# Minibinder variants against a Bacillales DUF4440 protein

The starting design is a 64-residue, three-helix minibinder that lays its last helix and C-terminal tail against the strands and loops of a DUF4440 domain-containing protein from Bacillales.

Target: MGANLKEHLRELEESHTRLEVRKSREKLDEILADEFFEIGSSGYMFDKKECLETGVVLTEMSLHNYEIYPLAPDVVLSTYFIVDKTRNRNTFRSSIWKLIDGRWQLYFHQGTISPLQLNEVLKETK

Starting design: SEAEEYAEYLIEKAREYLGDSFTPEIREQFAEKLRNVIRNNSDTAEALRKAKRAYVRNVIDVGL

Structure prediction before any mutation:
Amino acid sequence: MGANLKEHLRELEESHTRLEVRKSREKLDEILADEFFEIGSSGYMFDKKECLETGVVLTEMSLHNYEIYPLAPDVVLSTYFIVDKTRNRNTFRSSIWKLIDGRWQLYFHQGTISPLQLNEVLKETK
Amino acid sequence: SEAEEYAEYLIEKAREYLGDSFTPEIREQFAEKLRNVIRNNSDTAEALRKAKRAYVRNVIDVGL
């Protein structure tokens, strides 16, 4: 599994939240598995082709509470909380990462709008 | 064109939805995406369908 899989996946996950990656079809294409799909909070489903053709929303985000749950040697569920500063909303996210051709690639993503504020999500540290 | 009129409608819906978050920069990025959809789809029905999906994906959704 290599040393520190969580840190590697966190870096990959954070990378797709950065504007320079979100503006780049080539960088997104590298992150997304060929079979990538996502379910939007609208109830619409989008695959990799459509994601690359229409791009992703260009908002300022911060990623919090990143956790991973290895489901198999080559499949990891990650969960995290996003503060979307541009749209002024907070979301919980789930991603499935798969190890494909020696490289971890994003296979599935889904987000849910949350009424919680960041300080409520981090209350474990009171 | 019908597609262009629909794109203007979607831009106004985005303004209504995002309010103060619909900055000039965000508006221009979304408008360019809609222009690309129209440019790449000569069939009007298909252009309208893809424009709506672009609106959903770029304004409404919690997606990637």
């Amino acid at each position: 599994m290599g040393a520190n899989l969580k840190e590697h996946l966190r870096e990959l996950e954070e990378s797709h939240t950065r504007l320079e990656v979100r503006k780049s079809r080539e960088k997104l294409d590298e992150i997304l598995a060929d079979e990538f799909f996502e379910i939007g909070s609208s109830g619409y489903m989008f695959d990799k082709k459509e994601c690359l053709e229409t791009g992703v929303v260009l908002t300022e985000m911060s990623l919090h509470n990143y956790e991973i749950y290895p489901l198999a040697p080559d499949v990891v569920l990650s969960t995290y909380f996003i503060v979307d500063k541009t749209r002024n909303r907070n979301t919980f996210r789930s991603s499935i990462w798969k190890l494909i051709d020696g490289r971890w690639q994003l296979y599935f993503h889904q987000g849910t709008i949350s009424p919680l504020q960041l300080n409520e999500v981090l209350k474990e540290t009171k | 064109s019908e597609a262009e009129e629909y794109a203007e409608y979607l831009i106004e819906k985005a303004r209504e939805y995002l309010g103060d978050s619909f900055t000039p920069e965000i508006r221009e990025q979304f408008a360019e995406k809609l222009r690309n959809v129209i440019r790449n789809n000569s069939d009007t029905a298909e252009a309208l369908r893809k424009a709506k999906r672009a609106y959903v994906r770029n304004v409404i959704d919690v997606g990637l």

From helix 3, binder R53 and R57 form salt bridges with target E50 and E38, respectively. In the tail, D61 hydrogen-bonds to the target's S41–S42 loop, while V62 and L64 supply nonpolar packing.

All structures and outcomes here come from comparing computed models, not from measurement. Each variant is built on and judged against the reference, the best design up to that point.

## R53H and N58D

With R53H and N58D in helix 3, computed binding goes down. Histidine hydrogen-bonds to target E50 but loses arginine's salt bridge, its bond to the M45 backbone and its packing against Y44 and F46. The shorter, mostly neutral side chain may be the cause, though its effect cannot be separated from that of D58, which adds a backbone bond to target R87.

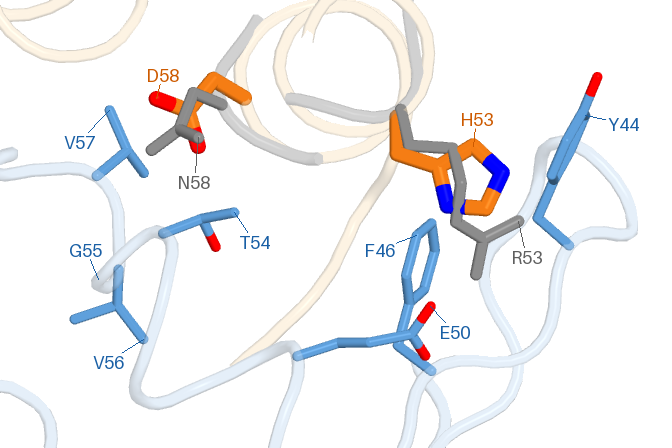
R53H and N58D near target Y44, F46, E50 and T54, with old side chains gray, new ones orange and target residues blue. Each close-up shows one of several predicted models, with close polar atoms joined by dashes; some don't hold up in repeat predictions, and the text doesn't count them.

## Q29V, K33Q and D61I

Predicted affinity decreases sharply with Q29V, K33Q and D61I. In the reference, Q29 and K33 tie helix 2 to target T54, V56 and L58. The variant cannot be placed reliably, so its contacts are unknown, but isoleucine has no way to reproduce D61's side-chain hydrogen bonds.

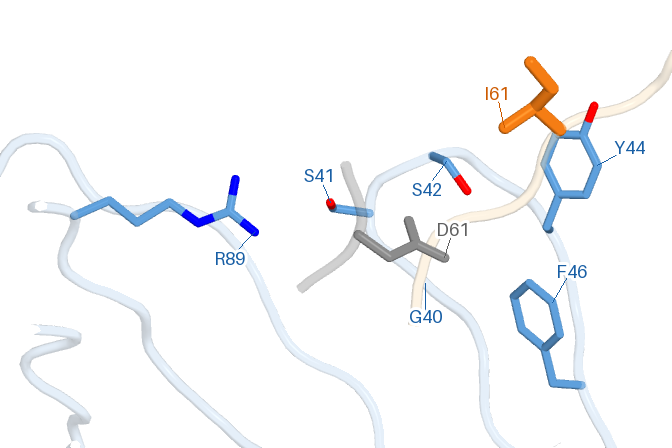
D61I laid onto the reference pose, beside target G40, S41 and S42.

## V62R and G63Q

The tail replacements V62R and G63Q are expected to hurt badly. V62 normally rests against target T91, G111 and I113, and the G63 backbone bonds to target R93. No dependable pose emerges; the larger side chains may crowd the site, with arginine also bringing positive charge near the target's arginines.

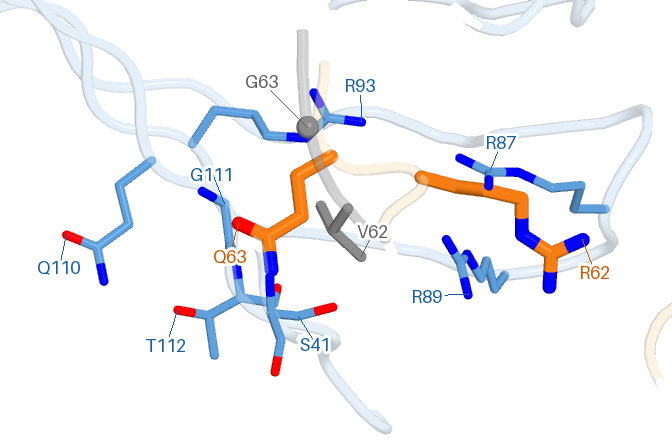
V62R and G63Q laid onto the reference pose, near target S41, R89, R93 and G111.

## R53V and L64W

The modelled interaction gets weaker with R53V and L64W. Valine touches target F46 and T54 but gives up the E50 salt bridge. The terminal tryptophan reaches further than leucine, to target L28, I31 and L32, and hydrogen-bonds to H16. These extra contacts do not make the pair favorable.

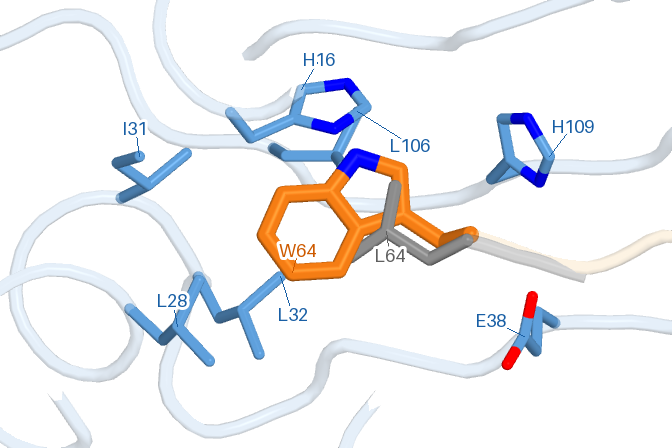
L64W among target H16, L28, I31, L32 and H109.

## L18V and D61E

Combining L18V and D61E lowers predicted affinity. In helix 1, valine loses leucine's contact with target R87. Glutamate keeps aspartate's hydrogen bonds and reaches target F46, but neighboring binder V62 loses its packing against target R93. The longer acid may fit the tail less comfortably.

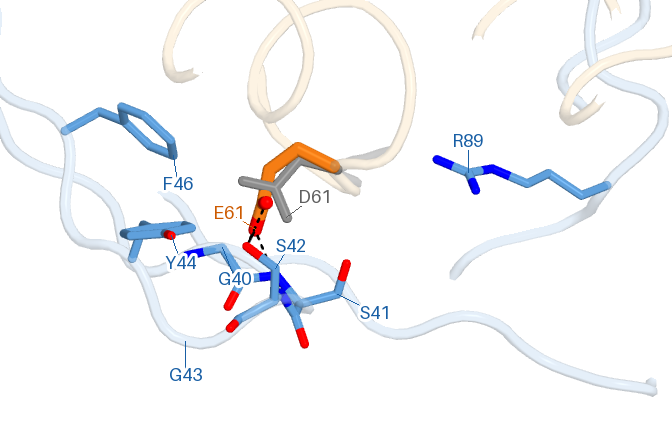
D61E beside target G40, S41, S42 and F46.

## A54V and V62D

With A54V and V62D, computed binding goes up, and both are carried forward. D62 trades valine's packing against target R93, G111 and I113 for salt bridges with R87 and R89 and a hydrogen bond to S41. Those arginines plausibly offset the like charge of nearby target D84. In helix 3, V54 meets target T54 more fully than alanine, so either replacement may contribute.

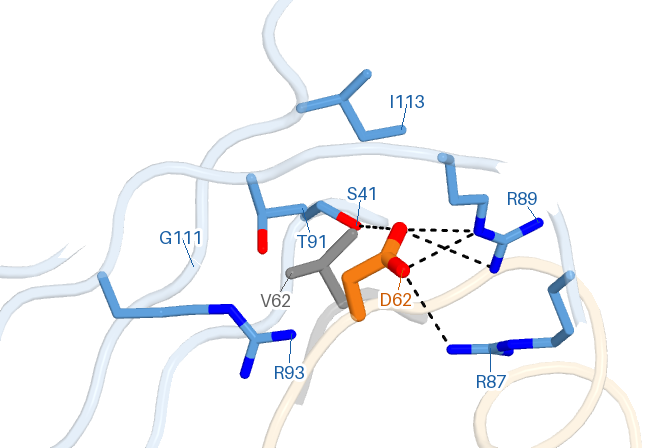
V62D among target S41, R87, R89 and T91.

## S21T and D61K

S21T and D61K make the modelled interface deteriorate severely. Lysine leaves the target's S41–S42 loop for V57 and R87, and the binder shifts. In the loop after helix 1, T21 loses serine's bonds to target R87 and N88. The movement suggests that D61 anchors the pose.

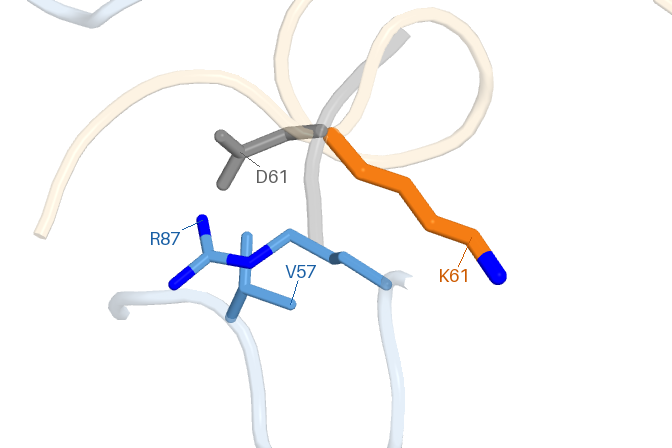
D61K near target V57 and R87, with the old binder laid onto the new pose.

## Y17Q and R53T

Y17Q together with R53T is expected to hurt. Y17, in helix 1, only grazes target R89 in this reference, and glutamine makes no lasting contact. Threonine at 53 lies against target F46 and T54 but loses the bonds to M45 and E50, again suggesting a need for arginine's reach and charge.

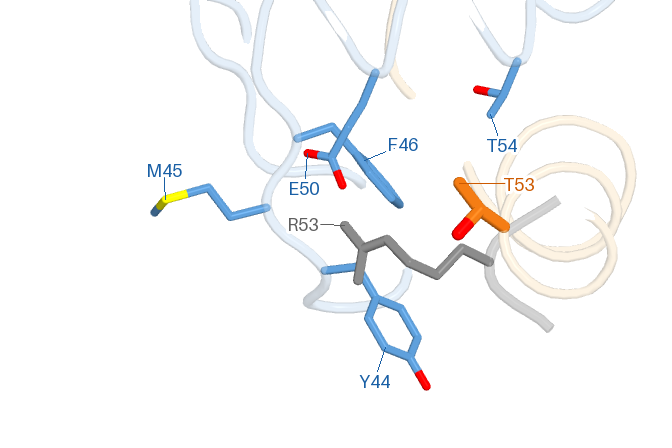
R53T near target M45, F46, E50 and T54.

## K33Y and V56Y

Computed binding holds about level with K33Y and V56Y, so the reference stays. Y33 keeps lysine's bond to the target V56 backbone and adds packing there and at G55. Binder Y56 covers target S42 as well as Y44. Both sites seem to have room for a ring, although binder D62 loses hydrogen bonds to target S41.

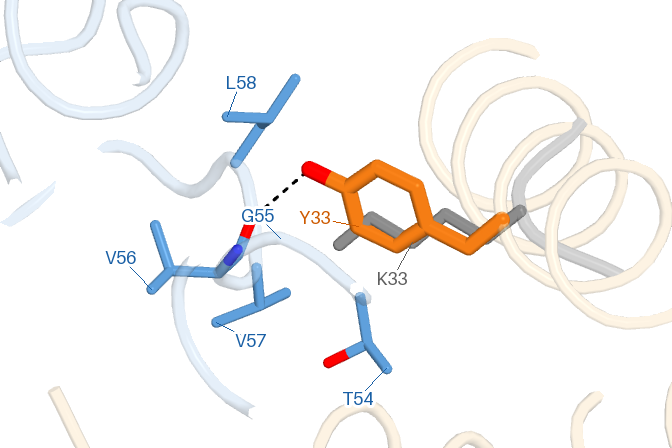
K33Y beside target T54, G55 and V56.

## I26V, N58V and L64I

Predicted affinity increases with I26V, N58V and L64I, making this variant the reference. I64 adds target F36 to the terminal residue's nonpolar contacts. V58 keeps the backbone bond to target R87, while V26 in helix 2 draws back from target T86. Better terminal packing is possible, but no replacement is tested alone.

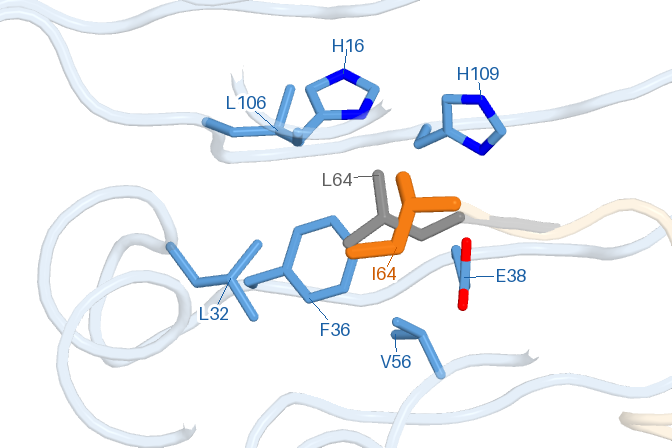
L64I among target H16, L32, F36 and H109.

## R53E and D61E

The modelled interaction gets much weaker with R53E and D61E. Position 53 loses its hold on target M45, F46 and E50, probably because an acid now faces an acid. E61 still bonds to target S41 and S42, but its backbone lets go of R89.

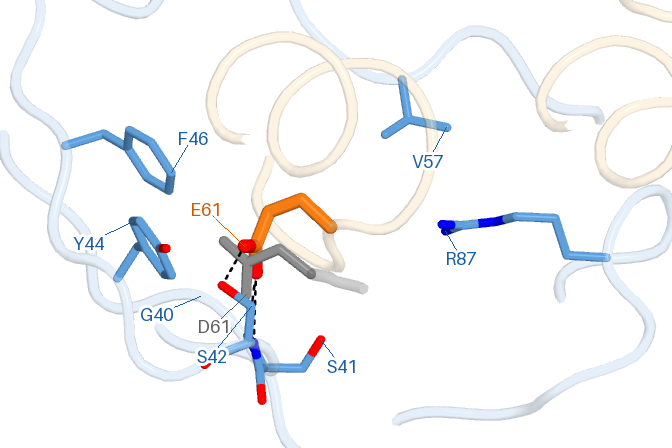
D61E near target S41, S42, F46 and R87.

## Q29M, K33L and G63R

Q29M, K33L and G63R send computed binding down steeply. The nonpolar helix 2 side chains cannot keep the hydrogen bonds to the target backbone at L58 and T54. R63 forms a salt bridge with target E38 while binder R57 loses its own, suggesting that the arginines compete for one partner.

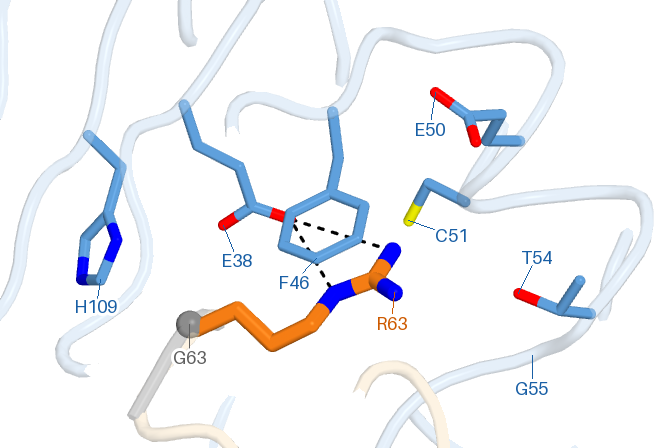
G63R near target E38 and F46.

## F30L and I64L

The modelled interface improves with F30L and I64L, and both enter the reference. The restored leucine touches the same target residues as isoleucine, and position 30 in helix 2 has no stable target contact either way. Direct contacts do not explain the gain. A subtle repacking is possible, since binder V54 regains target T54 and D62 adds a backbone-to-backbone bond with target S41.

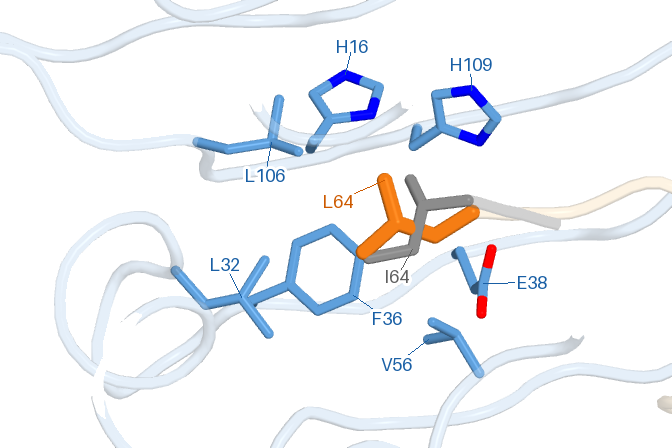
I64L among target H16, L32, F36 and V56.

## Y6F, S21D and D61N

With Y6F, S21D and D61N, predicted affinity decreases greatly. Position 6 stays off the interface, and D21 loses serine's contact with target R87. Asparagine, though close to aspartate in size, abandons the target's S41–S42 loop for D84, R87 and R89, suggesting that the loop prefers a carboxylate.

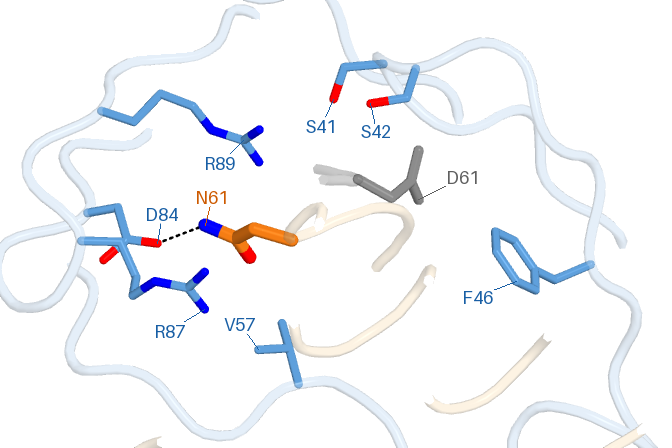
D61N with target S41, S42, D84, R87 and R89.

## K33M, R57W and I60K

K33M, R57W and I60K are expected to hurt considerably. Tryptophan preserves packing against target F46 and C51 but forfeits the E38 salt bridge. M33 touches target T54 without lysine's hydrogen bond, and K60, at the end of helix 3, loses isoleucine's contacts with target S42 and R89 almost entirely. Any of these losses could matter.

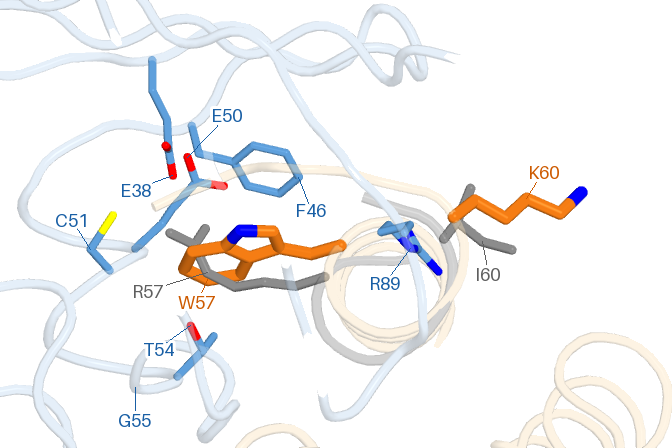
R57W and I60K near target E38, F46, C51 and R89.

## V26I, V56L and D62T

V26I, V56L and D62T leave predicted affinity essentially unchanged and are not kept. T62 exchanges the salt bridges for packing against target G111 and I113 and a bond to the G111 backbone. I26 returns to target T86, and L56 adds target S42. These contacts may compensate for the lost charge pairing.

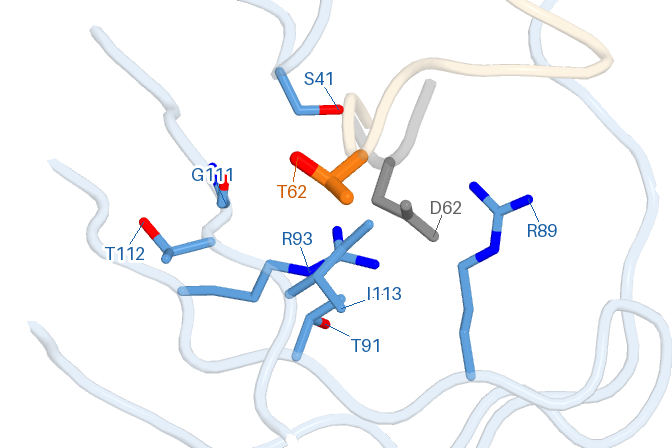
D62T among target S41, T91, G111 and I113.

## The design with I26V, F30L, A54V, N58V and V62D

The best design overall comes from the F30L and I64L variant. Its computed binding is far stronger than the starting design's, and its interface is predicted with confidence.

Final design: SEAEEYAEYLIEKAREYLGDSFTPEVREQLAEKLRNVIRNNSDTAEALRKAKRVYVRVVIDDGL

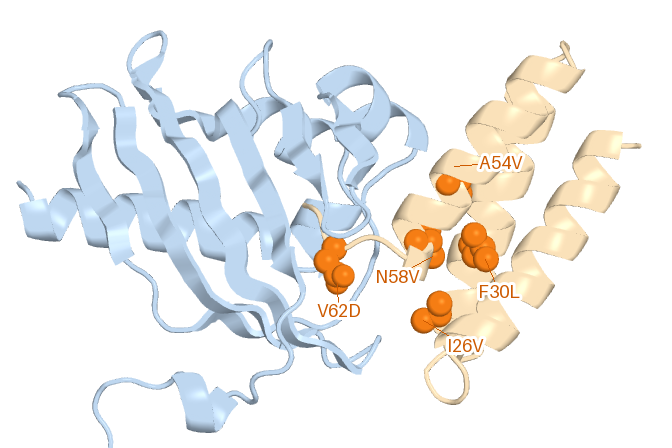
The final complex, with the target pale blue, the binder pale orange and side chains that differ from the start as orange spheres.

## What the predictions favor

Helix 3 and the tail carry the modelled interface. The predictions favor arginines at 53 and 57, which lie against target F46 and pair with E50 and E38. In the tail they favor aspartate at 61 for the target's S41–S42 loop, glycine at 63, and leucine or isoleucine at 64 against target H16, L32 and F36. Position 62 suits a small polar residue: aspartate facing target R87 and R89, or perhaps threonine. Binder positions 29 and 33 appear to benefit from hydrogen-bonding side chains, while 56 tolerates larger hydrophobic ones.

The models disfavor shortening or reversing the charge of R53, removing the charge at 57, replacing D61 even with glutamate or asparagine, and putting long side chains at 62 or 63. Because every variant combines replacements, these preferences for individual positions remain inferences.